# Variants of a minibinder against a Rhodococcus MaoC-like protein

The target was a MaoC-like domain-containing protein from Rhodococcus, and the binder was a helical miniprotein of 86 residues.

Target sequence: MNHAAPGDGQLRYAEDLVVGDEYDLGEYLVTAEEIMSFADHWDPLHIHTDVALAEASHFGTIIASGVHTLAVFQRLAVNRVFGNWHVVAGGALREVQFRAPVRADTYLRGSFSITAIGNTHPHWGRVTTIGTLSSRDSQPVMTLQMEMYVRRRPPPNEHSAL

Starting binder: NSSKQLIDIAFDALAKMYDDDLSEDEKQEYGKQFLFYFFEKMGLDKDELNKYLSMDREEFKRKTKEFIKSYFIDPEEFAREYRKRR

Computed backbone of the complex, before any changes:
Amino acid sequence: MNHAAPGDGQLRYAEDLVVGDEYDLGEYLVTAEEIMSFADHWDPLHIHTDVALAEASHFGTIIASGVHTLAVFQRLAVNRVFGNWHVVAGGALREVQFRAPVRADTYLRGSFSITAIGNTHPHWGRVTTIGTLSSRDSQPVMTLQMEMYVRRRPPPNEHSAL
Amino acid sequence: NSSKQLIDIAFDALAKMYDDDLSEDEKQEYGKQFLFYFFEKMGLDKDELNKYLSMDREEFKRKTKEFIKSYFIDPEEFAREYRKRR
Repeated sequence: MNHAAPGDGQLRYAEDLVVGDEYDLGEYLVTAEEIMSFADHWDPLHIHTDVALAEASHFGTIIASGVHTLAVFQRLAVNRVFGNWHVVAGGALREVQFRAPVRADTYLRGSFSITAIGNTHPHWGRVTTIGTLSSRDSQPVMTLQMEMYVRRRPPPNEHSAL
Repeated sequence: NSSKQLIDIAFDALAKMYDDDLSEDEKQEYGKQFLFYFFEKMGLDKDELNKYLSMDREEFKRKTKEFIKSYFIDPEEFAREYRKRR
């Protein structure tokens, strides 16, 4: 019995996940330059791209695109958690709510909790989560529900003789 | 981390709403606890929370279950799986 030592990033199967577990995704600093660069490419509304027009708006300053905040959440989730899971595919984003504006030079912290792991297929489980992105004063700026598919552990054919 | 504590309290309360060993009065109080901490965690409107807290028992039970289903596909299954980890 010779097994290669597990690598540092041994990936988790759906069976390794636990309903109710919460993951702290750490922080990401959103700068003015990033806000305007992202919006120039993906959401070129003037409140995200034009300082003078944003200052004249009811926001009073440049704010990040809501889509940008969703991308920040996903980056944090992948870097801290999903990169260590046997992710097969994304499924859905549901109930994405942009709850507060995000100003330049804001630290955003992500978290998510597992709410379900469905046994709908022999080779992967459907994992459902709820997630938040919050400023340092603990104000949620974005919340969502996320559905994804994670591989199930393969049958132990080579181990059945043990 | 007060944010992690909020979700833990909310999930504990949600699981107790579906605990057959508890009375309907106990389940209702855990329903209020769930809503209070979940609304804070998710940044939901406090005026909306107060509407729930002012409902009579039958309306509260019905409306709270509808609310839960907008976030939890199968709340009974969540409660069962959550209790296993405890």

The site lay mostly on strands, including target Gly20 to Glu22, Ser111 to Thr115, Ile130 to Thr132, Thr143 and Gln145, with Val18, Val19 and Arg99 on adjoining loops. All structures and binding effects here were computed, not measured. Each variant was compared with its parent, the best design up to that point.

1. Binder Phe78, which rested on target Val19 and Thr115 from helix 5, was mutated to Met. By the model's reckoning, this variant was a far weaker binder than the parent. It could not be placed reliably on the target, which suggested that a flexible chain was a poor substitute for the ring.

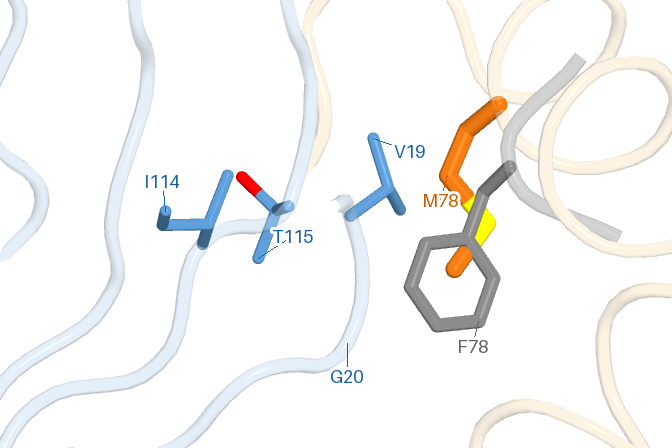
Binder Phe78 to Met, with the old side chain gray, the new one orange, and target Val19, Gly20, Ile114 and Thr115 blue. Dashes in these pictures mark polar contacts in a single prediction; the text counts only contacts that most of the models share.

2. Tyr71 to Asn replaced a binder helix 4 residue that grazed target Arg99, Ile130 and Gln145. After this mutation, the binder was predicted to bind more loosely. Its placement became uncertain, a cost that the tyrosine's light contacts did not readily explain.

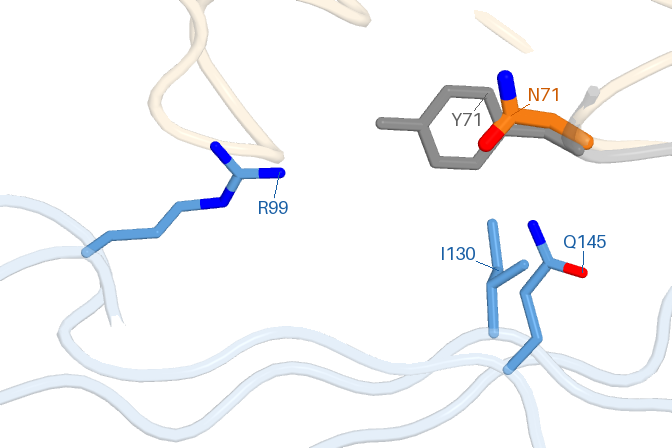
Binder Tyr71 to Asn, with target Arg99, Ile130 and Gln145.

3. Ile7 to Thr changed a binder helix 1 residue lying against target Glu22. Predicted binding was higher, and this variant became the parent. Thr7 kept the packing and added a hydrogen bond, so a hydroxyl probably suited the carboxylate better than hydrocarbon alone. Binder Ser3 and Lys4 also hydrogen-bonded to Glu22, Tyr71 replaced Phe11 against target Ile130, and binder Lys41 lost its bond to target Ser111.

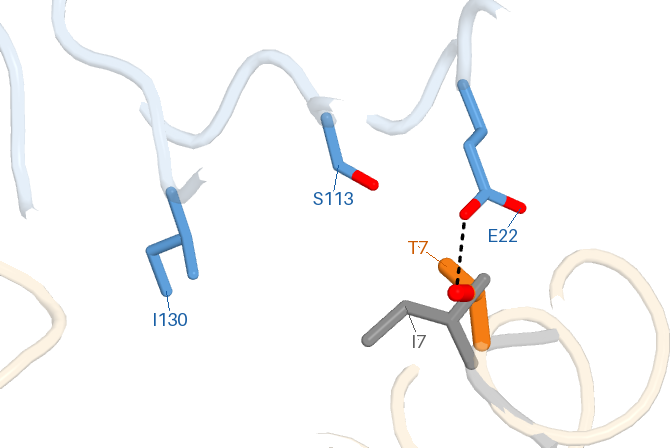
Binder Ile7 to Thr, with target Glu22, Ser113 and Ile130.

4. Phe72 to Met altered a binder loop residue that sat on target Thr115 and Ile130. With methionine introduced, what we saw in the model was much looser binding. No dependable complex emerged, perhaps because methionine took up space without reproducing the ring's fit.

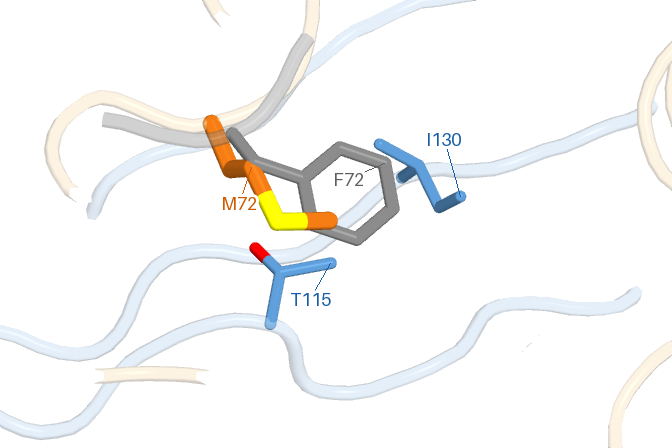
Binder Phe72 to Met, with target Thr115 and Ile130.

5. Binder Tyr71, now leaning on target Ile130, was mutated to Asp. The model rated this variant a far weaker binder than the parent and gave it no clear placement. Together with the Asn result, this suggested that short polar side chains could not stand in for the ring beside Ile130.

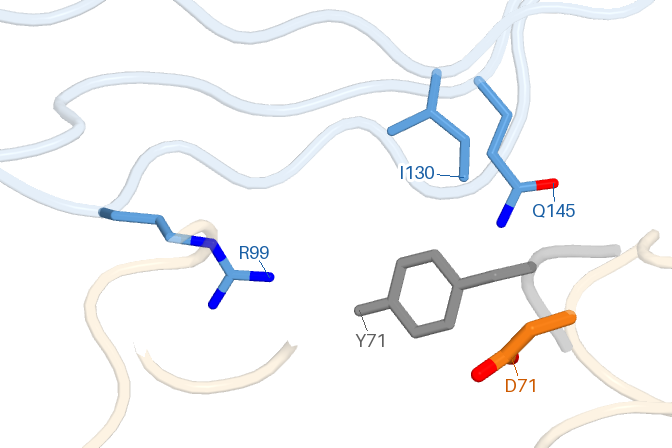
Binder Tyr71 to Asp, laid onto the parent's pose, with target Arg99, Ile130 and Gln145.

6. Gly43 to Asn added a side chain where a binder loop brushed target Arg99 and Pro140. Afterward, the binder was expected to hold far more loosely. The complex was poorly defined, and the loop may have needed glycine's small size or backbone freedom.

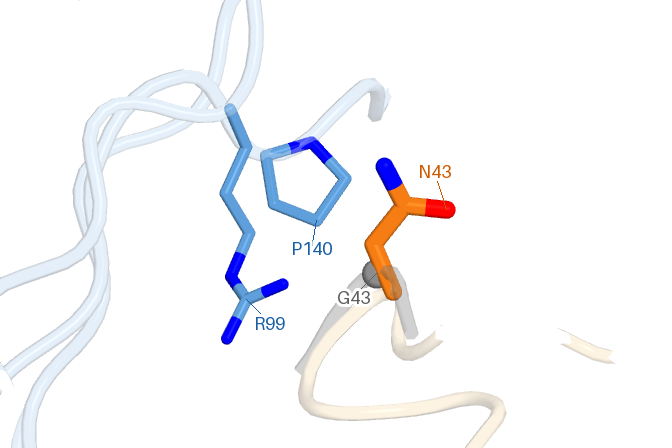
Binder Gly43 to Asn, with target Arg99 and Pro140.

7. Met42 to Trp enlarged a binder helix 2 residue that lay across target Ile130, Thr132 and Thr143 and made a backbone hydrogen bond to Arg99. Computed binding was far lower. No convincing pose remained, probably because the rigid indole could not fit where methionine had.

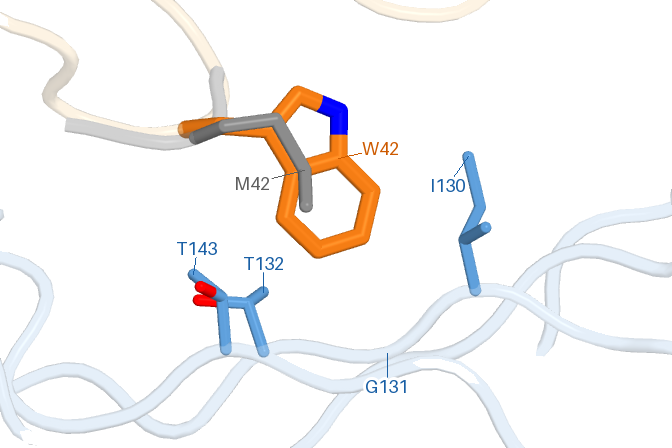
Binder Met42 to Trp, with target Ile130, Gly131, Thr132 and Thr143.

8. Binder Ile73 to Leu and Phe78 to Thr came together. The loop isoleucine had skimmed target Thr128, while the phenylalanine covered target Val19 and Thr115. With both introduced, the prediction showed much looser binding and no settled placement. Losing the ring was the likelier cause, given variant 1, but the effects were not separated.

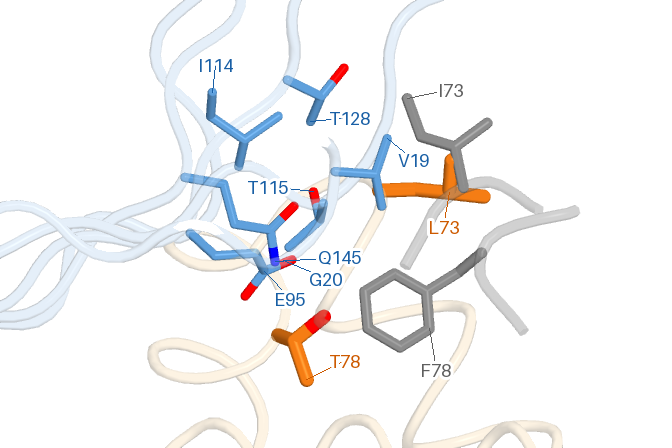
Binder Ile73 to Leu and Phe78 to Thr, laid onto the parent's pose, with target residues including Val19, Thr115 and Thr128.

9. Lys41 to Val replaced a binder helix 2 residue that formed a salt bridge with target Glu22. By the model's estimate, this was a far weaker binder than the parent. Its contacts could not be trusted, but a short, neutral side chain could not have kept the bridge, and valine may also have strained the helix.

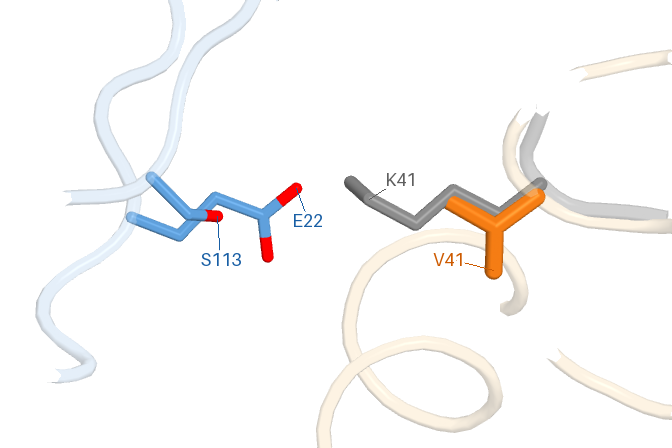
Binder Lys41 to Val, with target Glu22 and Ser113.

10. Gln5 to Ser and Phe72 to Gly changed two binder loop positions. Gln5 had no persistent target contact, while Phe72 lay on target Thr115 and Ile130. After these mutations, the binder was predicted to bind more tightly, and both were carried forward. Ser5 hydrogen-bonded to target Glu22 in place of binder Ser3 and Lys4, and binder Asp8 now sat near that glutamate. Binder Ile73 settled onto Thr115, while Met42 left Ile130. Glycine may have let the loop rearrange as methionine could not, although neither mutation could be credited alone.

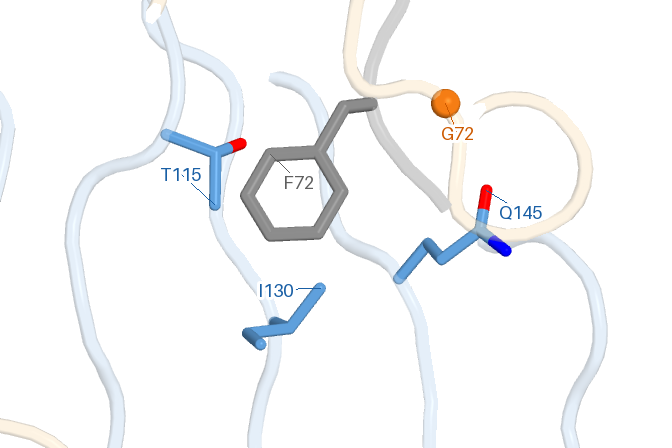
Binder Phe72 to Gly, with target Thr115, Ile130 and Gln145.

11. Asp8 to Gly removed the binder helix 1 carboxylate lying close to target Glu22. For this mutation, modelled binding was higher, and the variant became the parent. Gly8 made no lasting contact, but binder Lys41 regained its hydrogen bond to target Ser111, and binder Arg85 bonded to the backbone of target Val19. Relief of charge repulsion was the simplest explanation.

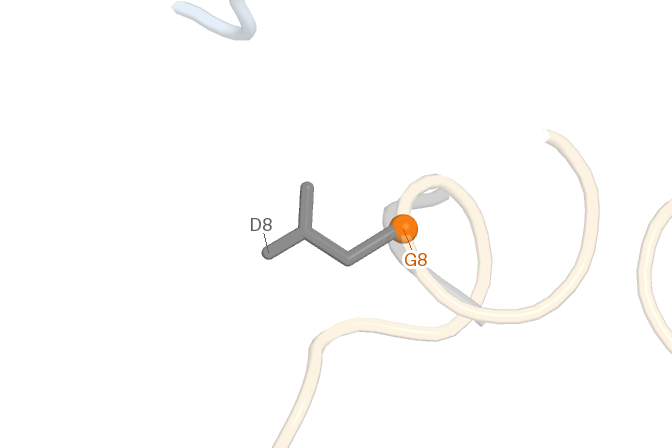
Binder Asp8 to Gly, with no target residue near enough to be drawn.

12. Leu44 to Glu changed a binder loop residue that only just reached target Arg99. With glutamate in place, we saw tighter predicted binding, and the mutation was kept. Glu44 formed a salt bridge with Arg99, and binder Tyr71 gained a hydrogen bond to the same arginine. The complementary charge probably made a marginal contact useful.

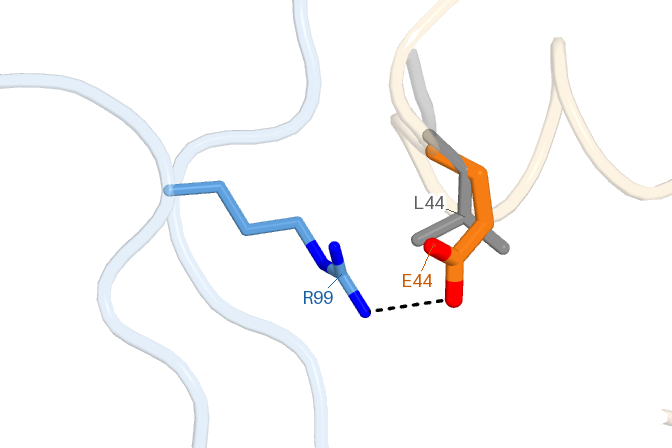
Binder Leu44 to Glu, with target Arg99.

13. Binder Phe11 to Leu was paired with Phe78 to Glu. From helix 1, Phe11 had covered target Gly20 and Ser113, while Phe78 rested on target Val19 and Thr115. The model judged the variant a far weaker binder than the parent and could not dock it convincingly. A charge beside Val19 was plausibly costly, though the leucine may have contributed.

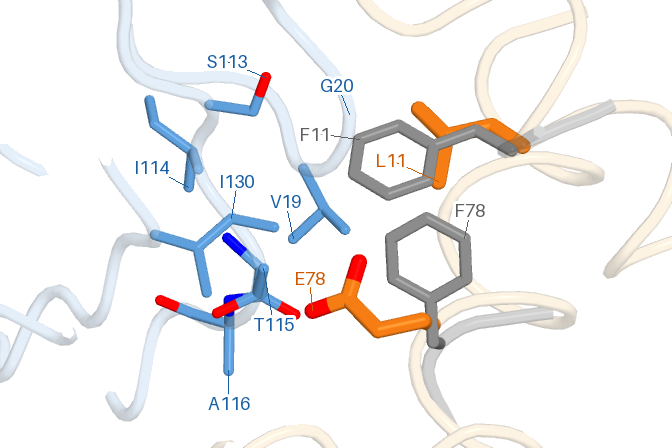
Binder Phe11 to Leu and Phe78 to Glu, laid onto the parent's pose, with target residues including Val19, Gly20, Ser113 and Thr115.

14. Binder Gly43, by now making a backbone hydrogen bond to target Arg99, was mutated to Asp. The binder was then expected to bind far more loosely. Yet Asp43 kept that bond and packed against target Pro140, and binder Lys41 gained a hydrogen bond to target Thr132. The contacts did not explain the loss, but as with Asn, the loop seemed to need glycine.

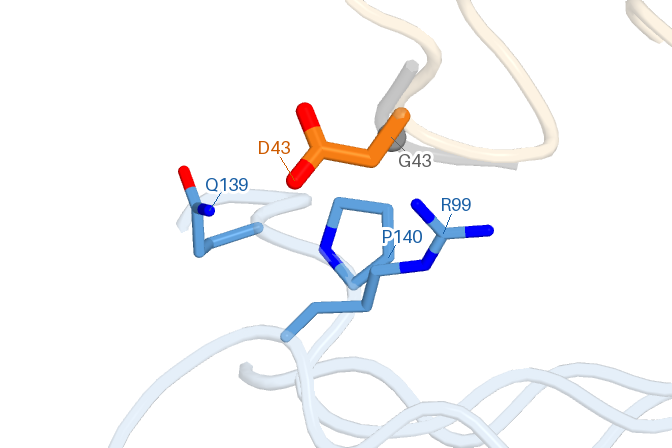
Binder Gly43 to Asp, with target Arg99, Gln139 and Pro140.

15. Binder Phe11, still over target Gly20 and Ser113, was mutated to Met. Predicted binding was lower. Met11 lay against target Ile130 instead, and binder Lys41 lost its salt bridge to target Glu22. A flat ring probably fitted better over the backbone that Gly20 left exposed.

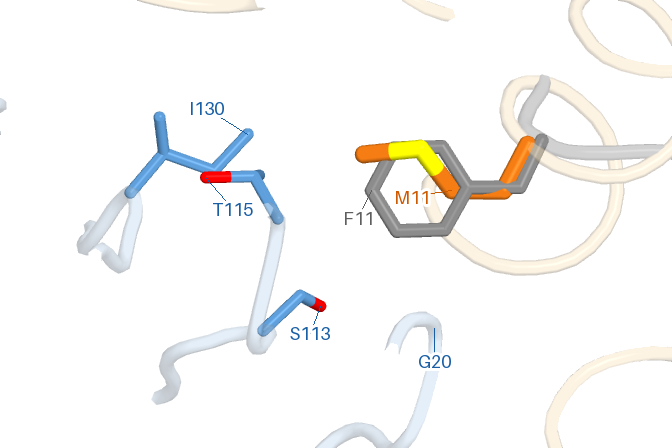
Binder Phe11 to Met, with target Gly20, Ser113, Thr115 and Ile130.

16. Glu44 to Lys reversed the charge of the binder residue paired with target Arg99. With lysine introduced, the model showed much looser binding. Like charges now sat together, binder Tyr71 lost its bond to Arg99, and binder Met42 left target Thr132, which hydrogen-bonded to binder Lys41. This supported charge pairing as the reason for the gain in variant 12.

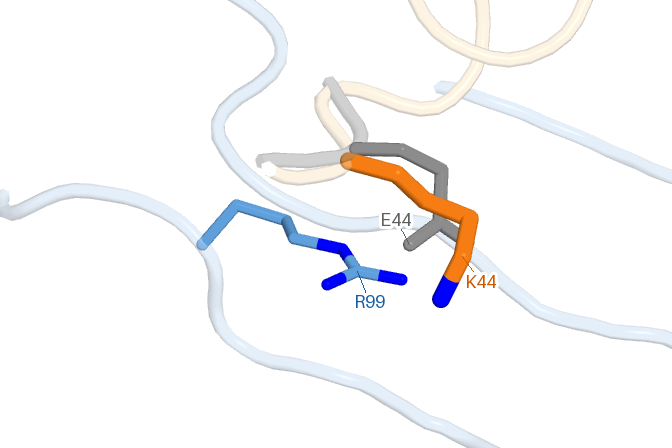
Binder Glu44 to Lys, with target Arg99.

17. Tyr82 to Asp replaced a binder helix 5 ring lying on target Gly20. By the model's reckoning, this variant was a far weaker binder than the parent. Asp82 found no stable partner, binder Phe78 came off target Thr115, and binder Lys41 lost its bridge to target Glu22. The tyrosine had probably helped seat the whole helix.

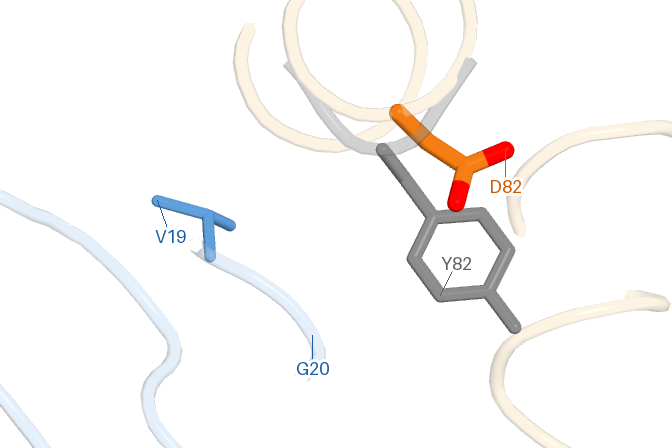
Binder Tyr82 to Asp, with target Val19 and Gly20.

The best design was variant 12, which carried Gln5 to Ser, Ile7 to Thr, Asp8 to Gly, Leu44 to Glu and Phe72 to Gly. It was predicted to bind far better than the starting design, with a confidently modelled interface.

Final binder: NSSKSLTGIAFDALAKMYDDDLSEDEKQEYGKQFLFYFFEKMGEDKDELNKYLSMDREEFKRKTKEFIKSYGIDPEEFAREYRKRR

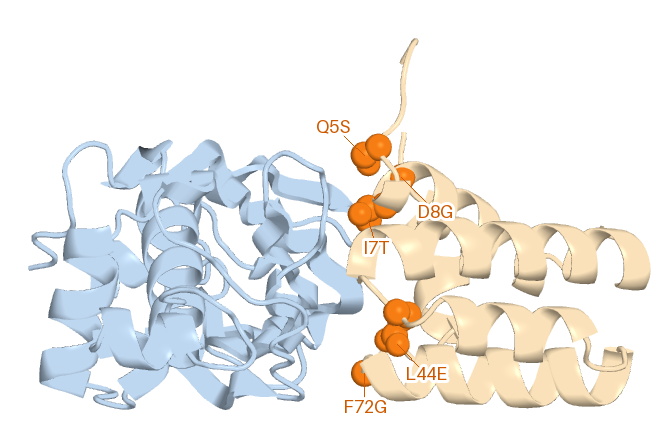
The whole final complex, with the target pale blue, the binder pale orange and the side chains that differ from the start as orange spheres.

The predictions favored aromatic rings at binder positions 11, 78 and 82, covering target Val19, Gly20, Ser113 and Thr115. They also favored a pliable methionine at binder position 42 over target Ile130, Thr132 and Thr143, with glycine at 43 and tyrosine at 71. Glycine at binder position 72 was favored in company with Ser5, whereas methionine there fared poorly. Binder Phe38, Ser70, Glu81 and Arg85 also contacted the target but were never varied.

Around this packing, the predictions favored complementary partners for the target's charges. Target Glu22 was best served by binder Lys41 and hydroxyls at positions 5 and 7, and target Arg99 by a glutamate at binder position 44. They argued against a binder with an acid at position 8, a base at 44, a bulky ring at 42, a side chain at 43, or a flexible or short polar replacement for the favored aromatics.